Side-chain replacements in a nanobody against a hemerythrin domain-containing protein

The target is a hemerythrin domain-containing protein from Streptosporangiaceae bacterium NEAU-GS5.

Target sequence: MIDFTMMYAVHAAFRRDLRLLAHHLDEARWDMFTRQLLVHHQAEDASLWPVVRERLGGDARGLAILADMEAEHALIDPLLEARDVVKLAEALNAHLDHEEREALPLIDSVLTEQEWARFAAGTRERQGGVNEDVKAFLAWLLEDAPGDLRERVFAFLPPQARQILAS

Starting nanobody, numbered sequentially: QVQLVESGGRLVQTGGSLRLSCAASGDTSRILASGWFRQAPGKEREFVAAINSSGSTTYYADSVAGRFTISRDNAKNTVALQMNSLKPEDTAIYYCAAIGPYSSGYREMYWGQGTQVTVSS

Folding the sequences together gives this model.
């Protein structure tokens, strides 16, 4: 059974940033939000959906869910370029809800934990390989996070990542 | 490569209706979503409407919601924008866009040359 803690944590950070950006379009927050969103969606489109699609075979329902995920990503990018935060929040929140409701259970049904770990490692590589990139990602991820979410993420992290966060 | 050709832009009176069409050709299997944007003189290009490749999901700018409808015909590789209750502020060049996959870190975007819509009082 795949542990989606980090996926839910990343989604929570996106939802947080959408709320904050709708209140005030801070350029530093916009830049980090955009970077993290593009890394997230590019990793899924390049590294996750192809593997899931291969495992589905002829499952028409599952294939339709994956097609929706990639197409929803495509709809979001022009809203990012237009900096239309209100429409972006509508589109992205709907996409995150859809992914959590239908795509995550689909992934759990057809991927092994090892295949999931390979995807997660590739996503970290897209973040950058140095400690400063890891520290920046974790700081972004955990900003204003509720204590129970912080505890679950911290317990999920390997010792090296915990040490980077503490330094 | 994807080529897009818009049609249907013209002069119309306030309260009138227009239908814009966008025909796609070339490697149309790469299209994941399509949309319409517009640019009024002296302003930046702004989002109008978007639709995913299956037609199941649409988004509209607040300024056009309830008045404009985006649709697609996958058999003909066309996307349409039905514009009702037109206002002078809708005057702009309307551009069709097709949105493809990520390629080398960039979102593939294809644009038509635009079609002029003018709404007179």
């Amino acid at each position: 059974m795949i542990d989606f803690t980090m996926m839910y944590a990343v989604h929570a950070a996106f939802r947080r940033d959408l709320r904050l950006l709708a209140h005030h379009l801070d350029e530093a927050r916009w830049d980090m939000f955009t970077r993290q969103l593009l890394v997230h969606h590019q990793a899924e489109d390049a590294s996750l959906w192809p593997v899931v699609r291969e495992r589905l075979g002829g499952d028409a329902r599952g294939l339709a869910i994956l097609a929706d995920m990639e197409a929803e990503h495509a709809l979001i990018d022009p809203l990012l370029e237009a900096r239309d935060v209100v429409k972006l929040a509508e589109a992205l929140n709907a996409h995150l809800d859809h992914e959590e409701r239908e795509a995550l259970p689909l992934i759990d049904s057809v991927l092994t934990e090892q295949e999931w770990a390979r995807f997660a490692a590739g996503t970290r590589e897209r973040q950058g390989g140095v400690n400063e990139d890891v520290k920046a990602f974790l700081a972004w991820l955990l900003e204003d996070a509720p204590g129970d979410l912080r505890e679950r993420v911290f317990a999920f992290l390997p010792p090296q990542a915990r040490q980077i966060l503490a330094s | 490569q994807v080529q897009l050709v818009e049609s249907g832009g013209r002069l119309v009176q306030t309260g009138g209706s227009l239908r814009l069409s966008c025909a796609a050709s070339g490697d149309t299997s790469r299209i994941l979503a399509s949309g319409w944007f517009r640019q009024a003189p002296g302003k930046e290009r702004e989002f109008v409407a978007a639709i995913n490749s299956s037609g199941s999901t649409t988004y509209y700018a607040d300024s056009v919601a309830g008045r404009f409808t985006i649709s697609r015909d996958n058999a003909k590789n066309t996307v349409a924008l039905q514009m009702n209750s037109l206002k002078p502020e809708d005057t702009a060049i309307y551009y069709c866009a097709a949105i493809g996959p990520y390629s080398s870190g960039y979102r593939e975007m294809y644009w038509g040359q635009g079609t002029q819509v003018t709404v007179s009082s």

However plausible they appear, all structures and binding effects described here are computed, not measured.

1. The first variant puts alanine in place of the binder's Leu32, glycine in place of Ile99 and phenylalanine in place of Tyr102. On the target, Leu32 touches Glu70 and Ala74, Ile99 touches Ala74 and Pro78, and Tyr102 contacts Leu38, His41, Gln42 and Asp45 and hydrogen-bonds to Asp77. Predicted binding is greatly reduced, and no reliable complex emerges. Removing both nonpolar bulk and a hydroxyl may strip away too much support.

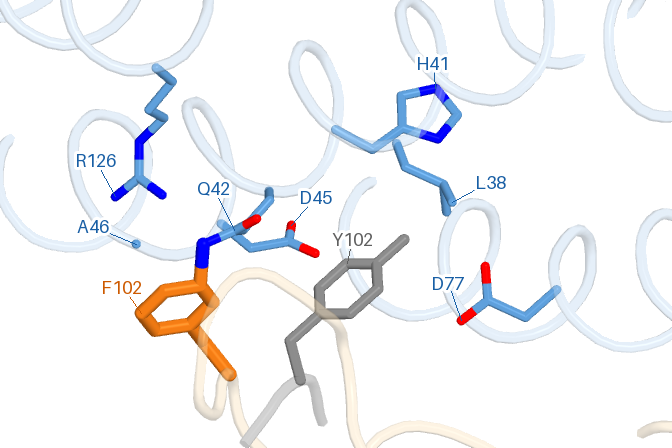
Phenylalanine in place of Tyr102 near target Leu38, Gln42 and Asp77, with the old side chain gray, the new one orange and target residues blue. Throughout, dashed lines are the polar contacts of just the one model drawn; a bond that most other predictions lack is treated as absent in the text.

2. Glycine in place of Asn52 comes with lysine in place of Arg107. Asn52 rests against target Leu75, while Arg107 touches Ala74, forms a salt bridge with Asp77 and hydrogen-bonds to the His73 backbone. The modelled interface deteriorates. Gly52 only grazes Leu75, Lys107 touches Asp77 without the salt bridge, and binder Tyr60 loses its backbone hydrogen bond to target Lys87. Charge alone may not substitute for arginine's branched hydrogen-bonding group, although the glycine could share responsibility.

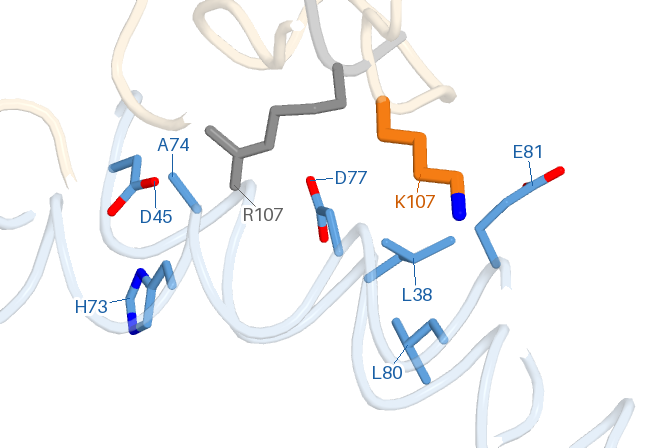
Lysine in place of Arg107 near target His73, Ala74 and Asp77.

3. This variant has aspartate in place of Tyr59, tyrosine in place of Gly105 and leucine in place of Arg107. Tyr59 lies against target Leu75, Glu90 and Ala91, the Gly105 backbone hydrogen-bonds to Gln42, and Arg107 pairs with Asp77. The predicted effect is strongly negative, leaving the binding orientation uncertain. Aspartate may be repelled by Glu90, and leucine cannot form a salt bridge.

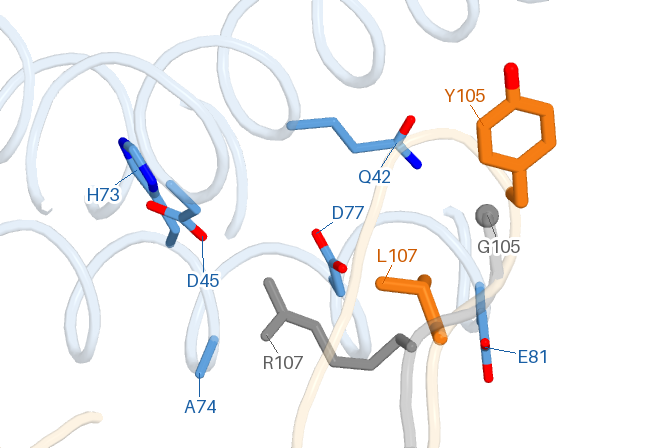
Tyrosine in place of Gly105 and leucine in place of Arg107, overlaid on the parent's pose near target Gln42 and Asp77.

4. Lysine in place of Ala33, which touches target Ala74 and Leu75, accompanies phenylalanine in place of Asn52, another neighbour of Leu75. The pair is predicted to weaken binding severely, and the complex cannot be modelled with confidence. Either larger side chain could crowd this nonpolar patch.

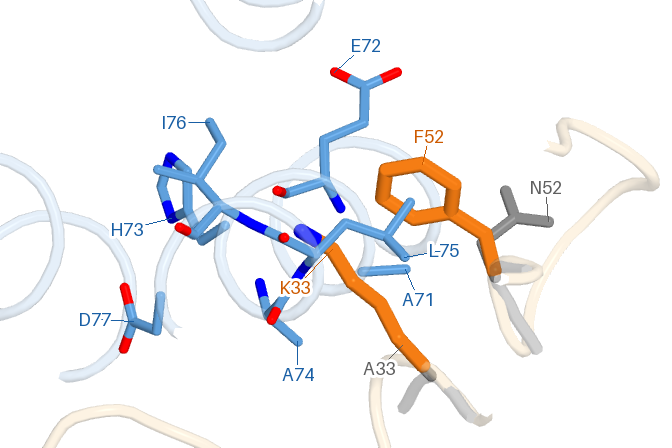
Lysine in place of Ala33 and phenylalanine in place of Asn52, overlaid on the parent's pose near target Ala74 and Leu75.

5. Asparagine in place of Leu32, beside target Glu70 and Ala74, is combined with phenylalanine in place of Tyr102, a hydrogen-bond partner of Asp77. The modelled interface deteriorates sharply, with no dependable arrangement of the chains. A polar amide may suit Ala74 poorly, and phenylalanine lacks the bonding hydroxyl; their effects cannot be separated.

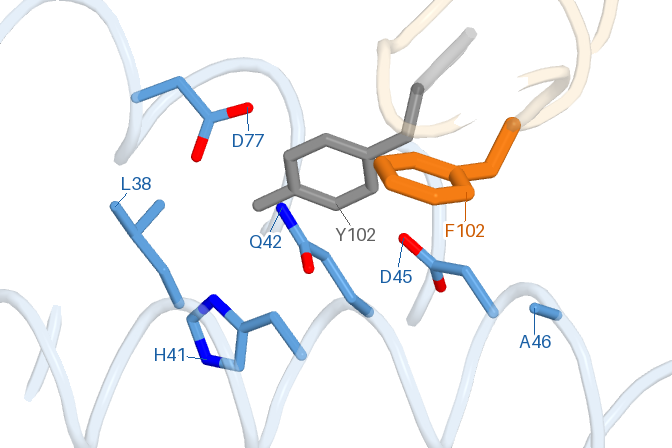
Phenylalanine in place of Tyr102 near target His41, Asp45 and Asp77.

6. The replacements are arginine in place of Ser53, histidine in place of Tyr59 and aspartate in place of Tyr102. Ser53 grazes target Ala71, while the tyrosines cover the patches around Leu75 and Asp77, respectively. Predicted binding is much reduced, and the nanobody's placement is unresolved. Histidine offers less nonpolar surface, and aspartate would bring negative charge toward target Asp45 and Asp77, so either could contribute.

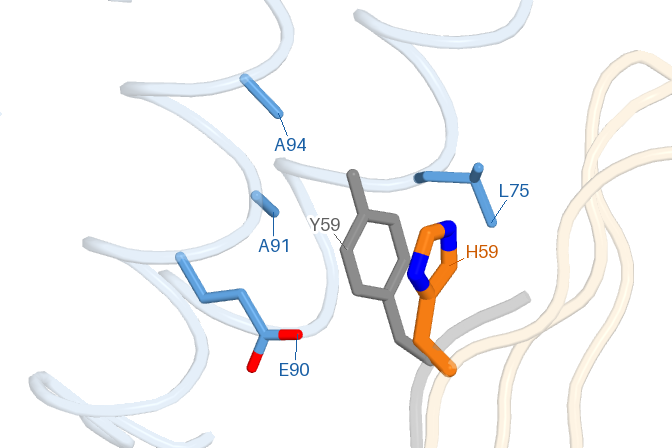
Histidine in place of Tyr59, overlaid on the parent's pose near target Leu75, Glu90 and Ala91.

7. Phenylalanine appears both in place of Leu32, against target Glu70 and Ala74, and in place of Tyr59, against Leu75, Glu90 and Ala91. The predicted effect is heavily negative, and no trustworthy pose results. A ring may fit poorly at position 32, although the missing hydroxyl at 59 could also matter.

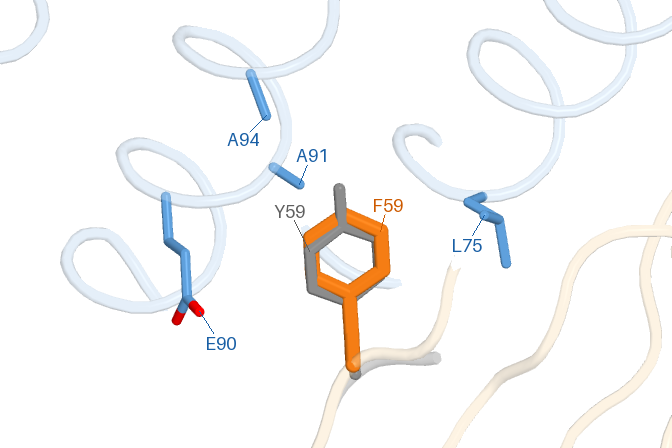
Phenylalanine in place of Tyr59 near target Leu75, Glu90 and Ala91.

8. Valine in place of Ser53, at the margin of target Ala71, is paired with histidine in place of Arg107, the partner of His73 and Asp77. This combination is predicted to weaken binding greatly, and its contacts cannot be assigned reliably. Histidine, shorter and usually uncharged, would probably fail to preserve the salt bridge.

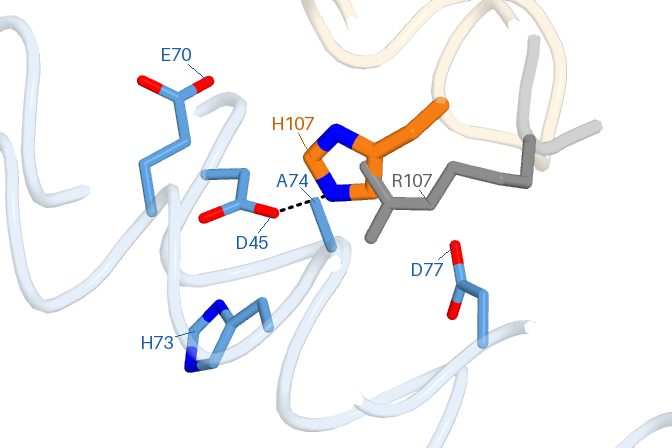
Histidine in place of Arg107 near target His73, Ala74 and Asp77.

9. Here alanine is in place of Leu32, aspartate in place of Ser56 and phenylalanine in place of Tyr102. Leu32 touches target Glu70 and Ala74, Ser56 brushes Asp68, and Tyr102 bonds to Asp77. The modelled interface deteriorates badly, again without a credible pose. Repulsion from Asp68 may add to the lost packing and hydrogen bond. Every variant with Phe102 also alters Leu32, so neither can be singled out.

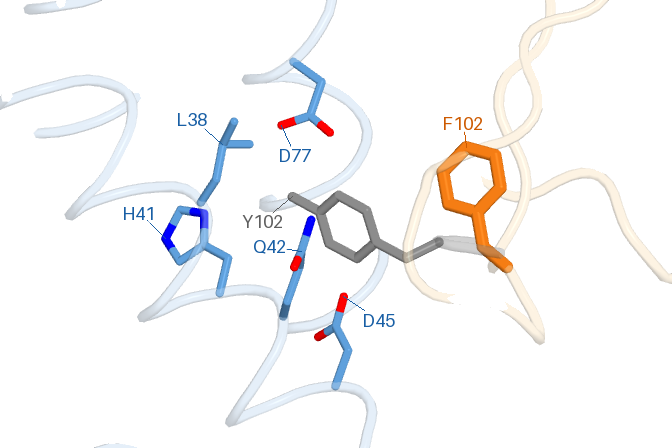
Phenylalanine in place of Tyr102, overlaid on the parent's pose near target Leu38, Gln42 and Asp77.

10. Isoleucine in place of Thr57, which touches target Leu75, comes with lysine in place of Gly100, which has no persistent contact. Predicted binding is greatly improved, and this variant becomes the parent sequence. Ile57 keeps the Leu75 contact, plausibly a better nonpolar match. Lys100 finds no steady partner but may complement the acidic surface from a distance. Binder Arg30 gains a salt bridge with Glu70, Phe37 reaches Glu81 and Ile99 reaches Asp77, while Tyr102 leaves His41, Gln42 and Asp45.

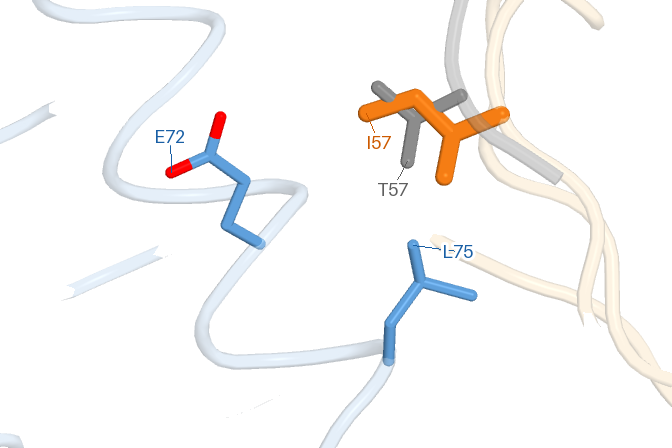
Isoleucine in place of Thr57 near target Glu72 and Leu75.

11. The new parent receives tryptophan in place of Ala33, against target Ala74 and Leu75, and methionine in place of Tyr106, against Gln42. The predicted effect is strongly negative, and no well-defined complex is obtained. As with lysine earlier, position 33 may lack room for a large side chain, although neither variant tests this alone.

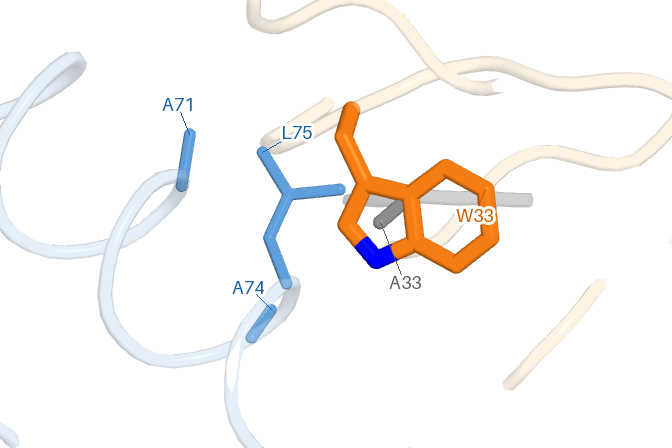
Tryptophan in place of Ala33 near target Ala71, Ala74 and Leu75.

12. Threonine returns in place of Ile57, beside target Leu75, with phenylalanine in place of Tyr59, which touches Leu75, Glu90 and Ala91. Predicted binding is reduced. Both positions keep their partners, so the contacts alone do not explain the decline. Poorer nonpolar packing at 57 or the absent hydroxyl at 59 could be responsible.

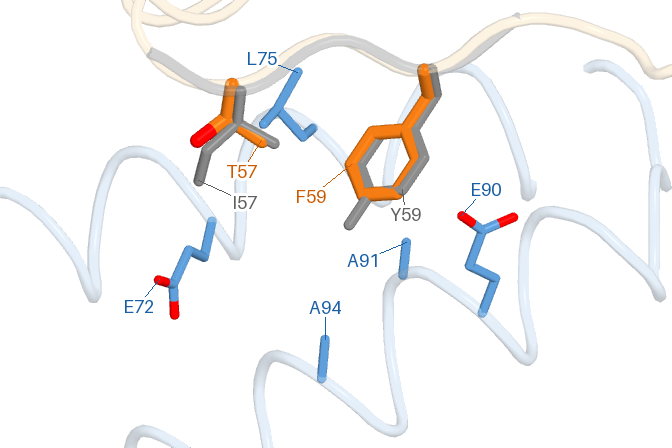
Threonine in place of Ile57 and phenylalanine in place of Tyr59 near target Leu75, Glu90 and Ala91.

13. Lysine is introduced in place of Pro101 and in place of Glu108, two CDR3 residues without steady target contacts. The modelled interface improves, and both lysines enter the parent sequence. Lys101 forms a salt bridge with target Glu70, while Lys108 has no lasting partner. Added positive charge may suit the acidic surface, outweighing the loss of binder Tyr106's contact with Gln42 and Arg107's hydrogen bond to His73.

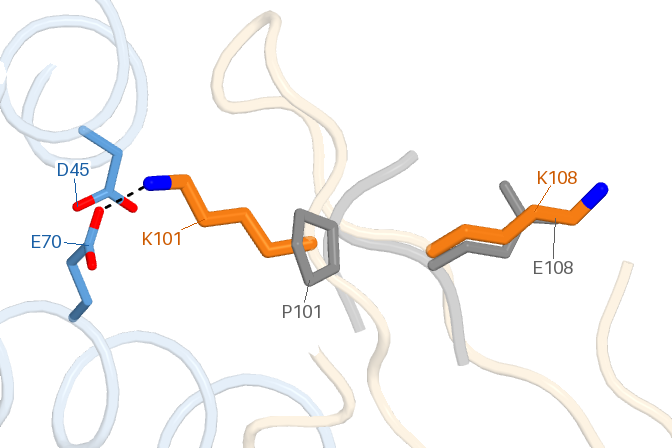
Lysine in place of Pro101 and Glu108, with target Asp45 and Glu70.

14. Three starting residues return: threonine in place of Ile57, glycine in place of Lys100 and proline in place of Lys101. Ile57 touches target Leu75, Lys100 has no steady partner, and Lys101 pairs with Glu70. The reversal is predicted to weaken binding considerably. Thr57 still meets Leu75, but Pro101 only skims Glu70. Binder Tyr102 regains His41 and Gln42, while Arg45 loses a salt bridge with Glu81 and Tyr60 its bond to Lys87. Lys108 apparently cannot sustain the earlier gains by itself.

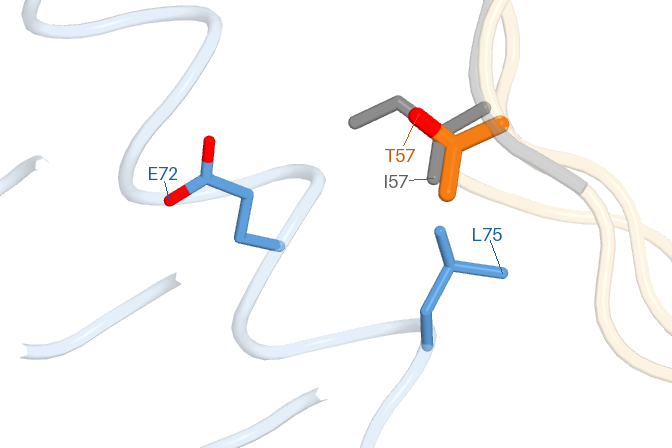
Threonine in place of Ile57 near target Glu72 and Leu75.

15. This variant has valine in place of Ser53, leucine in place of Lys101 and arginine in place of Ser104. Ser53 has no steady contact in this parent, Lys101 pairs with target Glu70, and Ser104 grazes Ala46. The predicted effect is positive, and all three replacements are kept. Val53 brushes Ala71, Arg104 lightly contacts Gln42, Ala46 and Arg126, and binder Leu32 shifts from Ala74 to Ala71. Leu101 still touches Glu70, suggesting that packing there can suffice without a salt bridge. These modest changes do not clearly explain the gain.

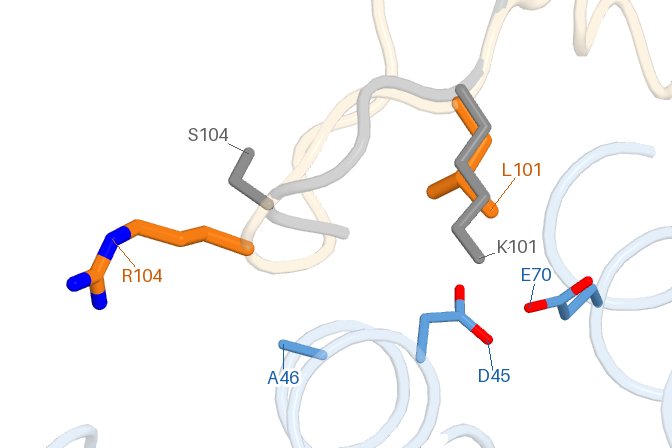
Leucine in place of Lys101 and arginine in place of Ser104, with target Asp45, Ala46 and Glu70.

Variant 15 is the best overall, with a confidently modelled interface and predicted binding far stronger than at the start. It carries Val53, Ile57, Lys100, Leu101, Arg104 and Lys108.

Final sequence: QVQLVESGGRLVQTGGSLRLSCAASGDTSRILASGWFRQAPGKEREFVAAINVSGSITYYADSVAGRFTISRDNAKNTVALQMNSLKPEDTAIYYCAAIKLYSRGYRKMYWGQGTQVTVSS

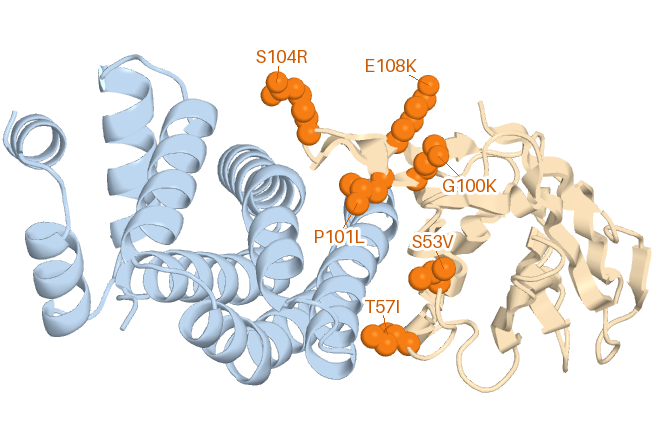
The final complex, with the target pale blue, the binder pale orange and side chains that differ from the start as orange spheres.

The predictions favor close, largely nonpolar packing over the target's helical patch of Ala71, Ala74, Leu75, Pro78 and Leu79. The binder supplies a small alanine at 33, aliphatic side chains at 32, 57 and 99, and aromatic rings at 37, 47 and 59, with Asn52 also meeting Leu75. Around this patch, they favor complementary charges: binder Arg107 with target Asp45 and Asp77, Arg30 with Glu70, Arg45 with Glu81, and Asp62 with Lys87. Position 101 accepts either lysine or leucine against Glu70.

The predictions disfavor variants that enlarge Ala33, replace Leu32, Asn52, Tyr59 or Arg107, or add carboxylates beside the target's acidic residues. Variants replacing Tyr102 also fare poorly, although it is not among the final interface's main contacts. Because every variant combines replacements, these preferences are inferences, and none rests on a single position tested alone.